# Minibinder mutants against a flavodoxin-like protein from Holdemania

The target is the Flavodoxin-like domain-containing protein from Holdemania.

Target sequence: MKISIVYQSLTGNTRQLAEAVQAVLPSEMLFYIGTPDAEALKADLIFVGSWTDKGLFSQPMLDFLAQCHNKSLALFATCGFGQAEEYYQAILQRTAAKIPADNLILASFACQGRMHESVKQRYQTMQAKEPDNPRWTSLLENYDSALSHPDNTDLQRCQQFARDVLTKIK

Starting minibinder sequence: SEEAMYNDFITELVFDFAEEEFPDDSYDVAEKLLRAIESDPDLSSLARRLFEAFMDPDDPGELAEALAQELLSRLREVAAQ

This is the structural model for those sequences.
Amino acid sequence: MKISIVYQSLTGNTRQLAEAVQAVLPSEMLFYIGTPDAEALKADLIFVGSWTDKGLFSQPMLDFLAQCHNKSLALFATCGFGQAEEYYQAILQRTAAKIPADNLILASFACQGRMHESVKQRYQTMQAKEPDNPRWTSLLENYDSALSHPDNTDLQRCQQFARDVLTKIK
Amino acid sequence: SEEAMYNDFITELVFDFAEEEFPDDSYDVAEKLLRAIESDPDLSSLARRLFEAFMDPDDPGELAEALAQELLSRLREVAAQ
Repeated sequence: MKISIVYQSLTGNTRQLAEAVQAVLPSEMLFYIGTPDAEALKADLIFVGSWTDKGLFSQPMLDFLAQCHNKSLALFATCGFGQAEEYYQAILQRTAAKIPADNLILASFACQGRMHESVKQRYQTMQAKEPDNPRWTSLLENYDSALSHPDNTDLQRCQQFARDVLTKIK
Repeated sequence: SEEAMYNDFITELVFDFAEEEFPDDSYDVAEKLLRAIESDPDLSSLARRLFEAFMDPDDPGELAEALAQELLSRLREVAAQ
């Protein structure tokens, strides 16, 4: 059994999840860990992880998933918006719908992740333009809550997700 | 909350559009477009229908994609004014 972990990360959030997955795998099964690369397609099971972009995985990750055929896949994601399991499930389901149908998606996982400070600057700039609009206050509060994510609970949940996937192979 | 998820969703969509199509003016364009969505009943309805289709577990994705294309087309027209 060969396992790949393929991920893309902007701020390190998704790398933290990838490393949490790596930590529960038998080291002899790990074939590839890194960014999208055709070498990773030699594995039987691929953990595929992305930050979220336009309600989907990032375009480089969607391009990688389009090359997957007859694989077992496990999806994981980080999203800046917190405490929104139905939102995470929508993103994961829409990404799954773009994957070639000959693959088997074993499980999926998502959690909140810290956002780049340019997002805070954007919201602060917009708040200065519309100081009475509660949208910007709400988005800034979410930005602040995201700063500590992925936290230890998120990483433990990610490890349990990976362990659960391992029970489904063989 | 569902309203908070909608606000995150539509704000991200508008900024992605504005930054890609109007990189030198993105904040002013995004403000204009968000105000238009809030004030124009047709744009508001379209944005809400897009979010509902995105969140619908029974939607295979075609409706959400069609609504997104329609919304972005309308936003491009508003931005040009």

Every contact and every ranking below is a structure prediction model's opinion of the interface; none of it is a laboratory measurement.

## F15Y and E19Y

Both mutations fall on the binder's helix 1, and the starting design serves as the first running best. There, F15 lies against the target's R122 and M126, while E19 forms a salt bridge with R122. The double mutant underperforms the running best in silico by a wide margin. The model no longer settles on a trustworthy placement for either tyrosine, so the contacts cannot say which one matters more. One plausible cost is the lost negative charge at 19, which leaves R122 without that partner.

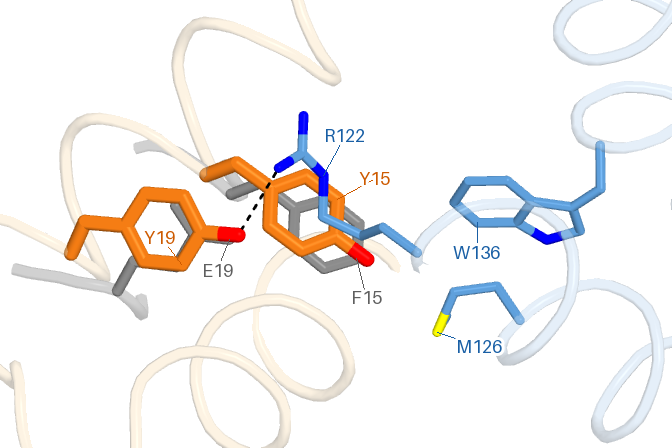
F15Y and E19Y on the binder, with the old side chains in gray, the new ones in orange and target residues R122, M126 and W136 in blue. These views use one predicted model apiece and draw its polar contacts as dashes; some don't hold up in repeat predictions, and the text doesn't count them.

## A4W and N7Y

These two mutations sit near the start of helix 1. A4 rests on the target's F81, and N7 only grazes R135. Against the running best, this mutant underperforms heavily in silico. That happens despite added contact: W4 reaches F81, G82, S138 and N142, and Y7 lies on R135 and L139. Meanwhile the binder's D8 trades its hydrogen bond with Y87 for one with Y123, and T11 loses its contacts with R135 and L139. Two bulky aromatics probably crowd a closely fitted stretch of helix.

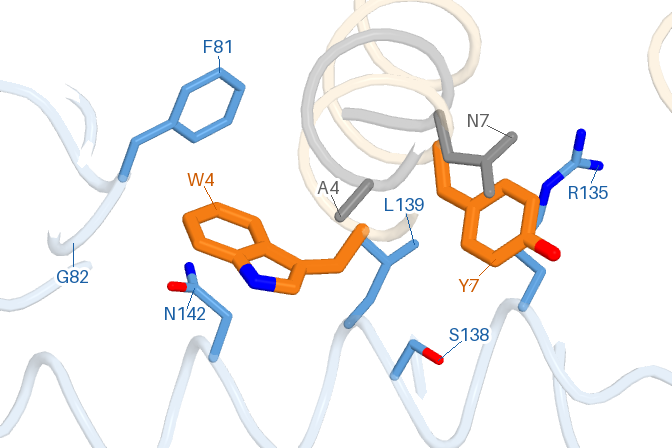
A4W and N7Y near target residues F81, G82, R135, S138, L139 and N142.

## D8I and E19I

Here isoleucine replaces two acids on helix 1. D8 touches F81 and hydrogen-bonds to Y87 of the target; E19 pairs with R122. In silico the mutant underperforms, plainly though not drastically. I8 does find F81, L139 and N142, but I19 hardly meets R122, and the neighboring A4 and M5 lose some of their hold on F81 and Y87. The uncharged side chain at 19 cannot replace the salt bridge, which may explain at least part of the drop.

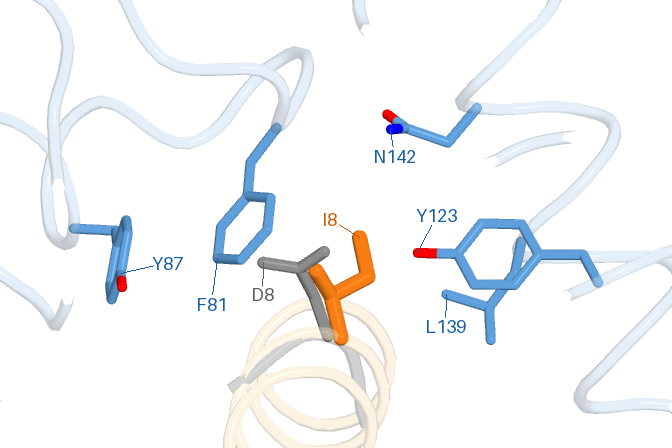
D8I near target residues F81, Y87, Y123, L139 and N142.

## D16R and R35E

This pair reverses a charge on each of two helices. D16, on helix 1, lies along K54 with the like-charged D53 close by. R35, on helix 2, forms a salt bridge with the target's E130. The mutant falls far behind the running best, a severe case of underperforming in silico. R16 actually gains a salt bridge with D53 and keeps K54, whereas E35 now faces E130 with the same charge. That new repulsion is the likelier culprit, though the two mutations are never separated.

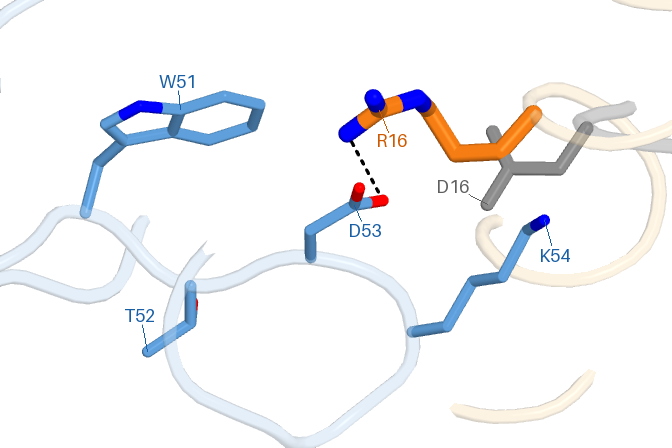
D16R near target residues W51, T52, D53 and K54.

## E12L and M55L

E12, on helix 1, has no lasting contact with the target, while M55, on helix 3, lies against E86 and Y87. Together the mutations underperform in silico, again by a large margin. L12 just brushes R122, L55 keeps Y87 but not E86, and T11 loses its hydrogen bond to R135. These modest shifts do not fully account for so large a drop. A greasy leucine beside the charged R122 is a poor chemical match and may contribute.

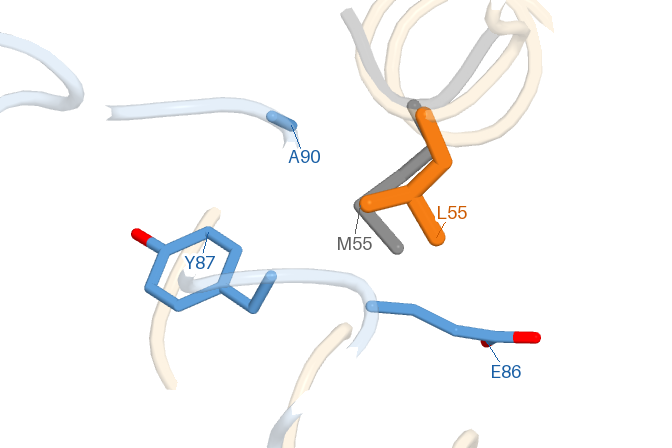
M55L near target residues E86, Y87 and A90.

## E31M and G61K

E31, on helix 2, touches M126 and K129, forms a salt bridge with K129 and sits near the like-charged E130. G61, in a loop, scarcely meets R94. The predicted result is much poorer than the running best: this mutant strongly underperforms in silico. M31 still covers M126, K129 and E130, but K61 arrives near K98, another positive charge. D8 also loses its hydrogen bond to Y87, and D16 its contact with K54. The mismatch may be one of polarity, since methionine offers nothing polar to K129 or E130.

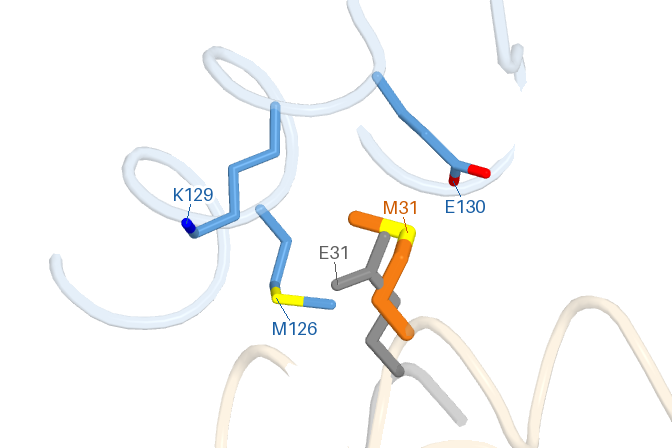
E31M near target residues M126, K129 and E130.

## D28S and P60D

D28, on helix 2, forms a salt bridge with the target's K129, and the loop residue P60 comes only lightly near A97. This mutant matches the running best in silico, so the running best stays. S28 merely skims K129, and D60 has slight contact with R94 and A97. The D28 salt bridge therefore seems to add little to the prediction, perhaps because it lies at a polar edge.

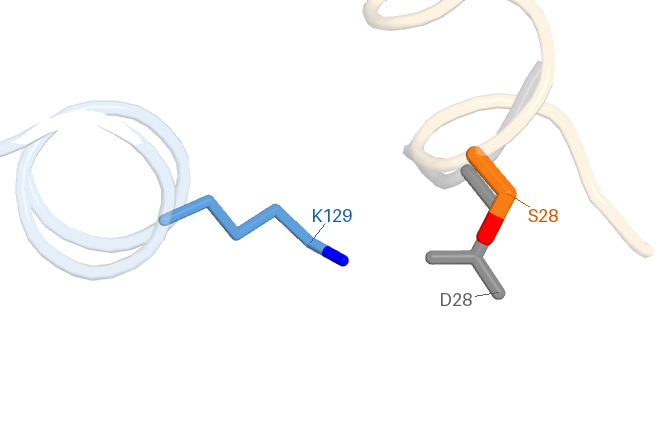
D28S near target residue K129.

## A4V and F15L

Two hydrophobic positions on helix 1 change here: A4, resting on F81, and F15, lying on R122 and M126. The mutant underperforms the running best in silico by a clear but not extreme amount. L15 is well occupied, meeting R122, Y123, M126 and W136. V4, by contrast, leaves F81 and only grazes S138, while D8 loses its hydrogen bond to Y87. The lost F81 contact at position 4 is the more likely weakness.

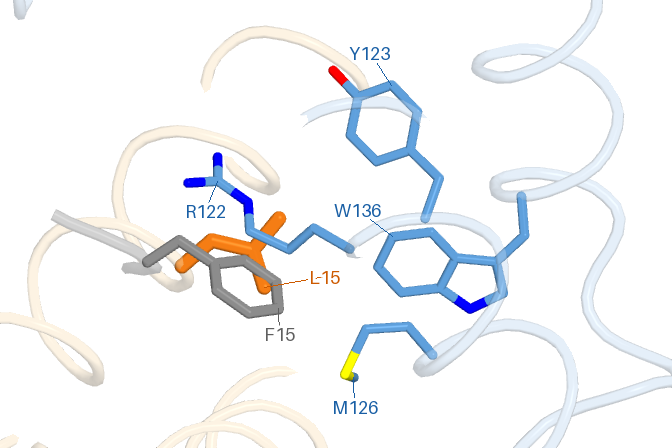
F15L near target residues R122, Y123, M126 and W136.

## D28E and E38D

Both mutations on helix 2 swap one acid for the other. D28 pairs with K129 and E38 with R135. The outcome is level with the running best in silico, and nothing is carried forward. E28 and D38 keep the same salt bridges, although T11 on helix 1 loses its hydrogen bond to R135. Preserved charge probably explains the even result.

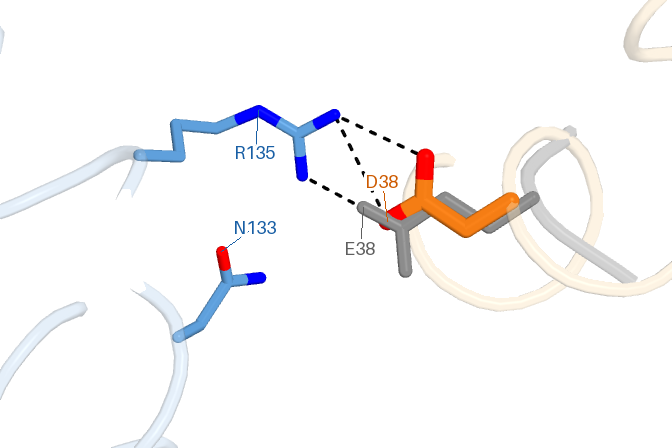
E38D near target residues N133 and R135.

## D28P and F54M

D28 again starts from its salt bridge with K129. F54, on helix 3, is a broad anchor, covering G55, Y87, A90, I91 and R94. In silico, the double mutant underperforms by a large margin. P28 has no lasting contact, and M54 retains only R94, which it also meets through a backbone hydrogen bond. Since D28S costs little, losing the K129 pairing is an unlikely cause; losing the large aromatic surface at 54 is a better one, although proline is also a poor fit within a helix.

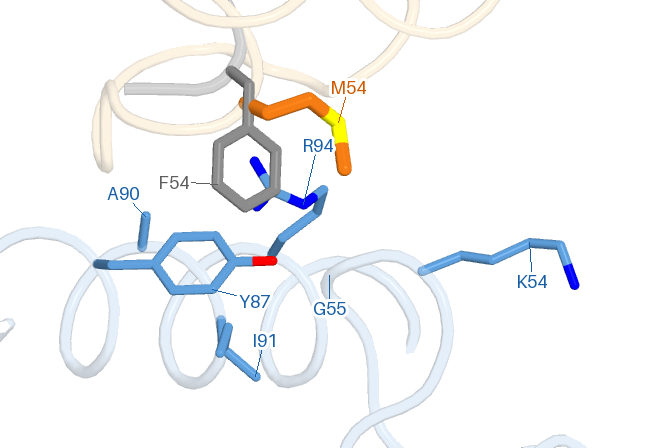
F54M near target residues K54, G55, Y87, A90, I91 and R94.

## A4S and E38Q

A4 touches F81 from helix 1, and E38 holds R135 through a salt bridge from helix 2. The running best survives, as this mutant underperforms in silico by a plain margin. S4 has only slight contact with F81, and Q38 settles on nothing. Glutamine has the size of glutamate but not its charge, so the lost pairing with R135 probably hurts, with the weaker fit at position 4 as a possible second cost.

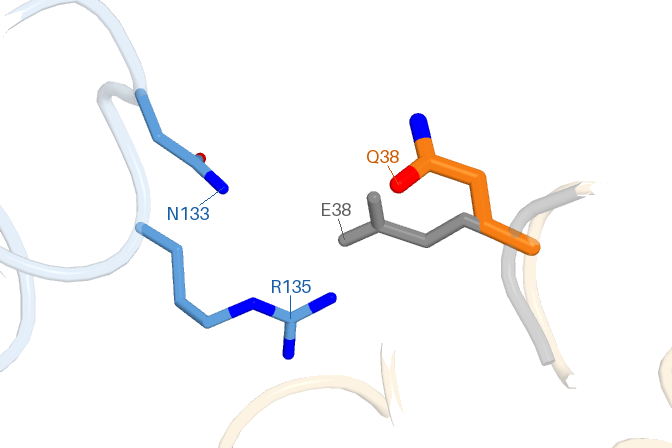
E38Q near target residues N133 and R135.

## D8F and E38D

D8 starts with its contact to F81 and hydrogen bond to Y87, and E38 with its salt bridge to R135. This mutant outperforms the running best in silico and replaces it, so F8 and D38 are carried forward. F8 spreads over G80, F81, Y87, M115 and L139, while D38 keeps the salt bridge. The aromatic ring suits this largely hydrophobic patch and is the likelier source of the gain, given that E38D changes little beside D28E.

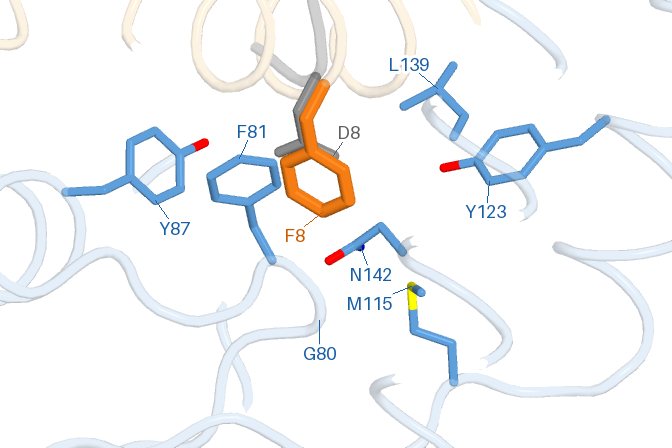
D8F near target residues G80, F81, Y87, M115, Y123, L139 and N142.

## F15L and E65M

In the new running best, F15 lies on R122 and M126, and E65, on helix 4, barely reaches R94. The mutant comes out even with the running best in silico, so neither mutation is kept. L15 sits on Y123 and M126, and M65 makes no stable contact. Around them, D16 gains a salt bridge with R122, and Y27 and A30 move onto M126. Leucine probably supplies enough hydrophobic surface here.

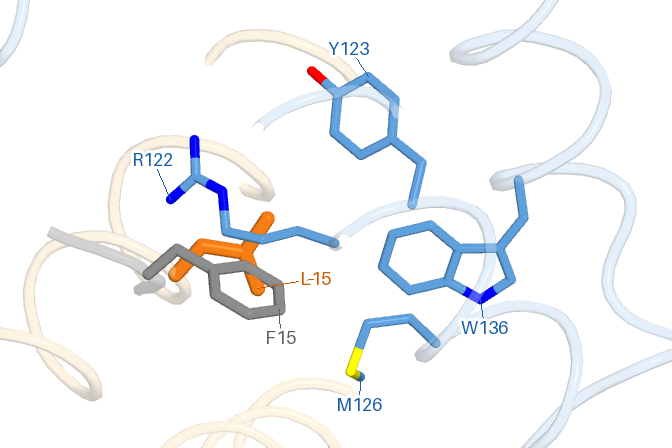
F15L near target residues R122, Y123, M126 and W136.

## E31Q and M55L

E31 meets M126 and K129, with a salt bridge to the latter; M55 covers E86 and Y87. In silico, the pair outperforms the running best, and both Q31 and L55 are carried forward. Q31 gives up K129 but touches M126 and hydrogen-bonds to E130, while L55 keeps both of M55's contacts. Neutral, polar glutamine plausibly suits the acidic E130 better than glutamate does, though the gain cannot be assigned to one mutation.

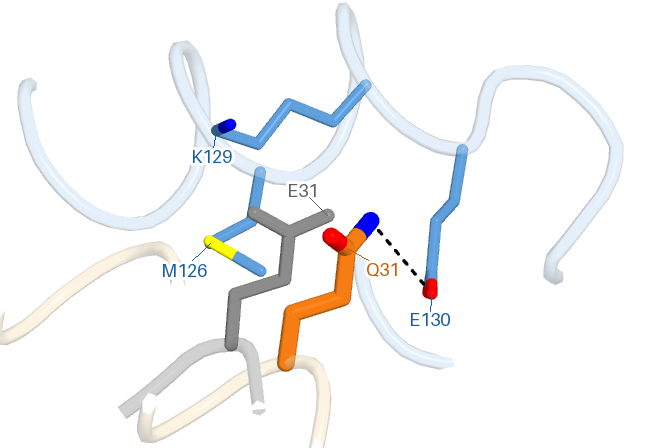
E31Q near target residues M126, K129 and E130.

## N7Q and A64F

N7 has light contact with R135 and L139, and A64, on helix 4, just reaches R94. No real difference from the running best appears in silico. Q7 gains a hydrogen bond to R135, and F64 lies against R94. Both contacts probably sit at the rim, where extra reach adds little.

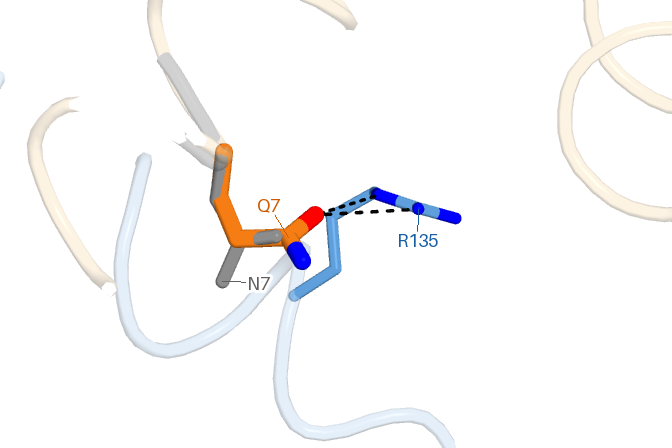
N7Q near target residue R135.

## N7Q and R74A

N7Q returns, now with R74A on helix 4, where R74 has no lasting target contact. This mutant, too, performs on a par with the running best in silico. Q7 again hydrogen-bonds to R135, and A74 remains clear of the target. That one polar contact seems to carry little weight.

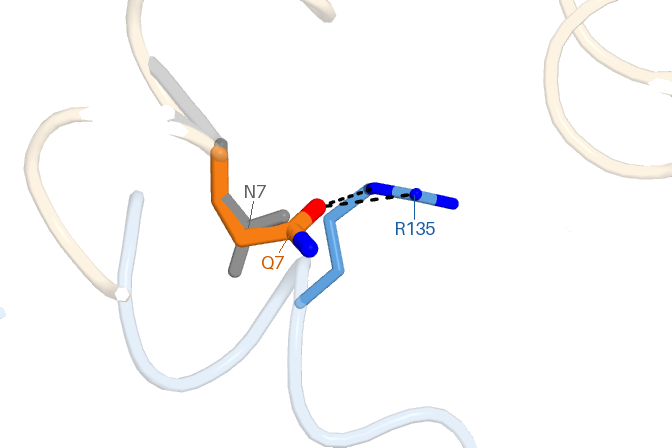
N7Q near target residue R135, from the mutant that also carries R74A.

## The overall best

The best design overall is the starting sequence with D8F, E31Q, E38D and M55L, and it is predicted to outperform the start.

Final sequence: SEEAMYNFFITELVFDFAEEEFPDDSYDVAQKLLRAIDSDPDLSSLARRLFEAFLDPDDPGELAEALAQELLSRLREVAAQ

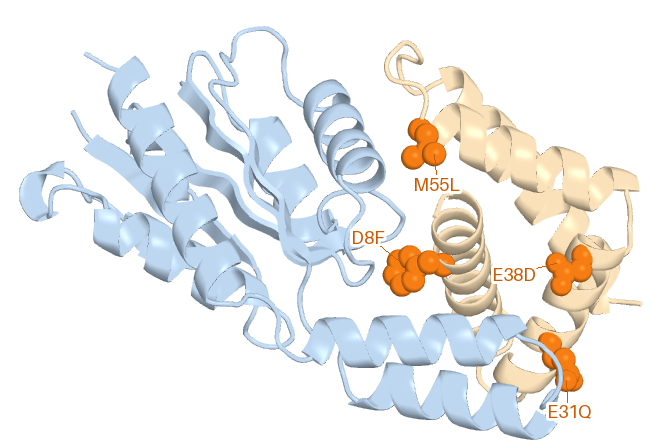
The whole final complex, with the target in pale blue, the binder in pale orange and the side chains that differ from the start as orange spheres.

## What this target wants from a binder

The predictions favor a hydrophobic face on helices 1 and 3, framed by matched charges. Position 8 favors a large aromatic against F81, Y87 and L139. Position 54 favors phenylalanine, and 55 accepts methionine or leucine. Position 4 is best left as alanine: tryptophan, valine and serine all appear in losing pairs. Position 15 favors a hydrophobic residue, with leucine an acceptable stand-in at least once F8 is present.

Around that core, acids at 19 and 38 suit R122 and R135, and the charge at 38 seems to matter more than the side chain's length. Arginine at 35 suits E130. Position 31 favors polar glutamine over methionine, while 28 tolerates serine or glutamate. Changes at 7, 64 and 74 offer little by themselves.

What to avoid is placing like charges together, removing the acids that face arginines, and adding bulk at position 4. Most of these mutations were tested in pairs, so the lessons are leanings of the model, not settled rules.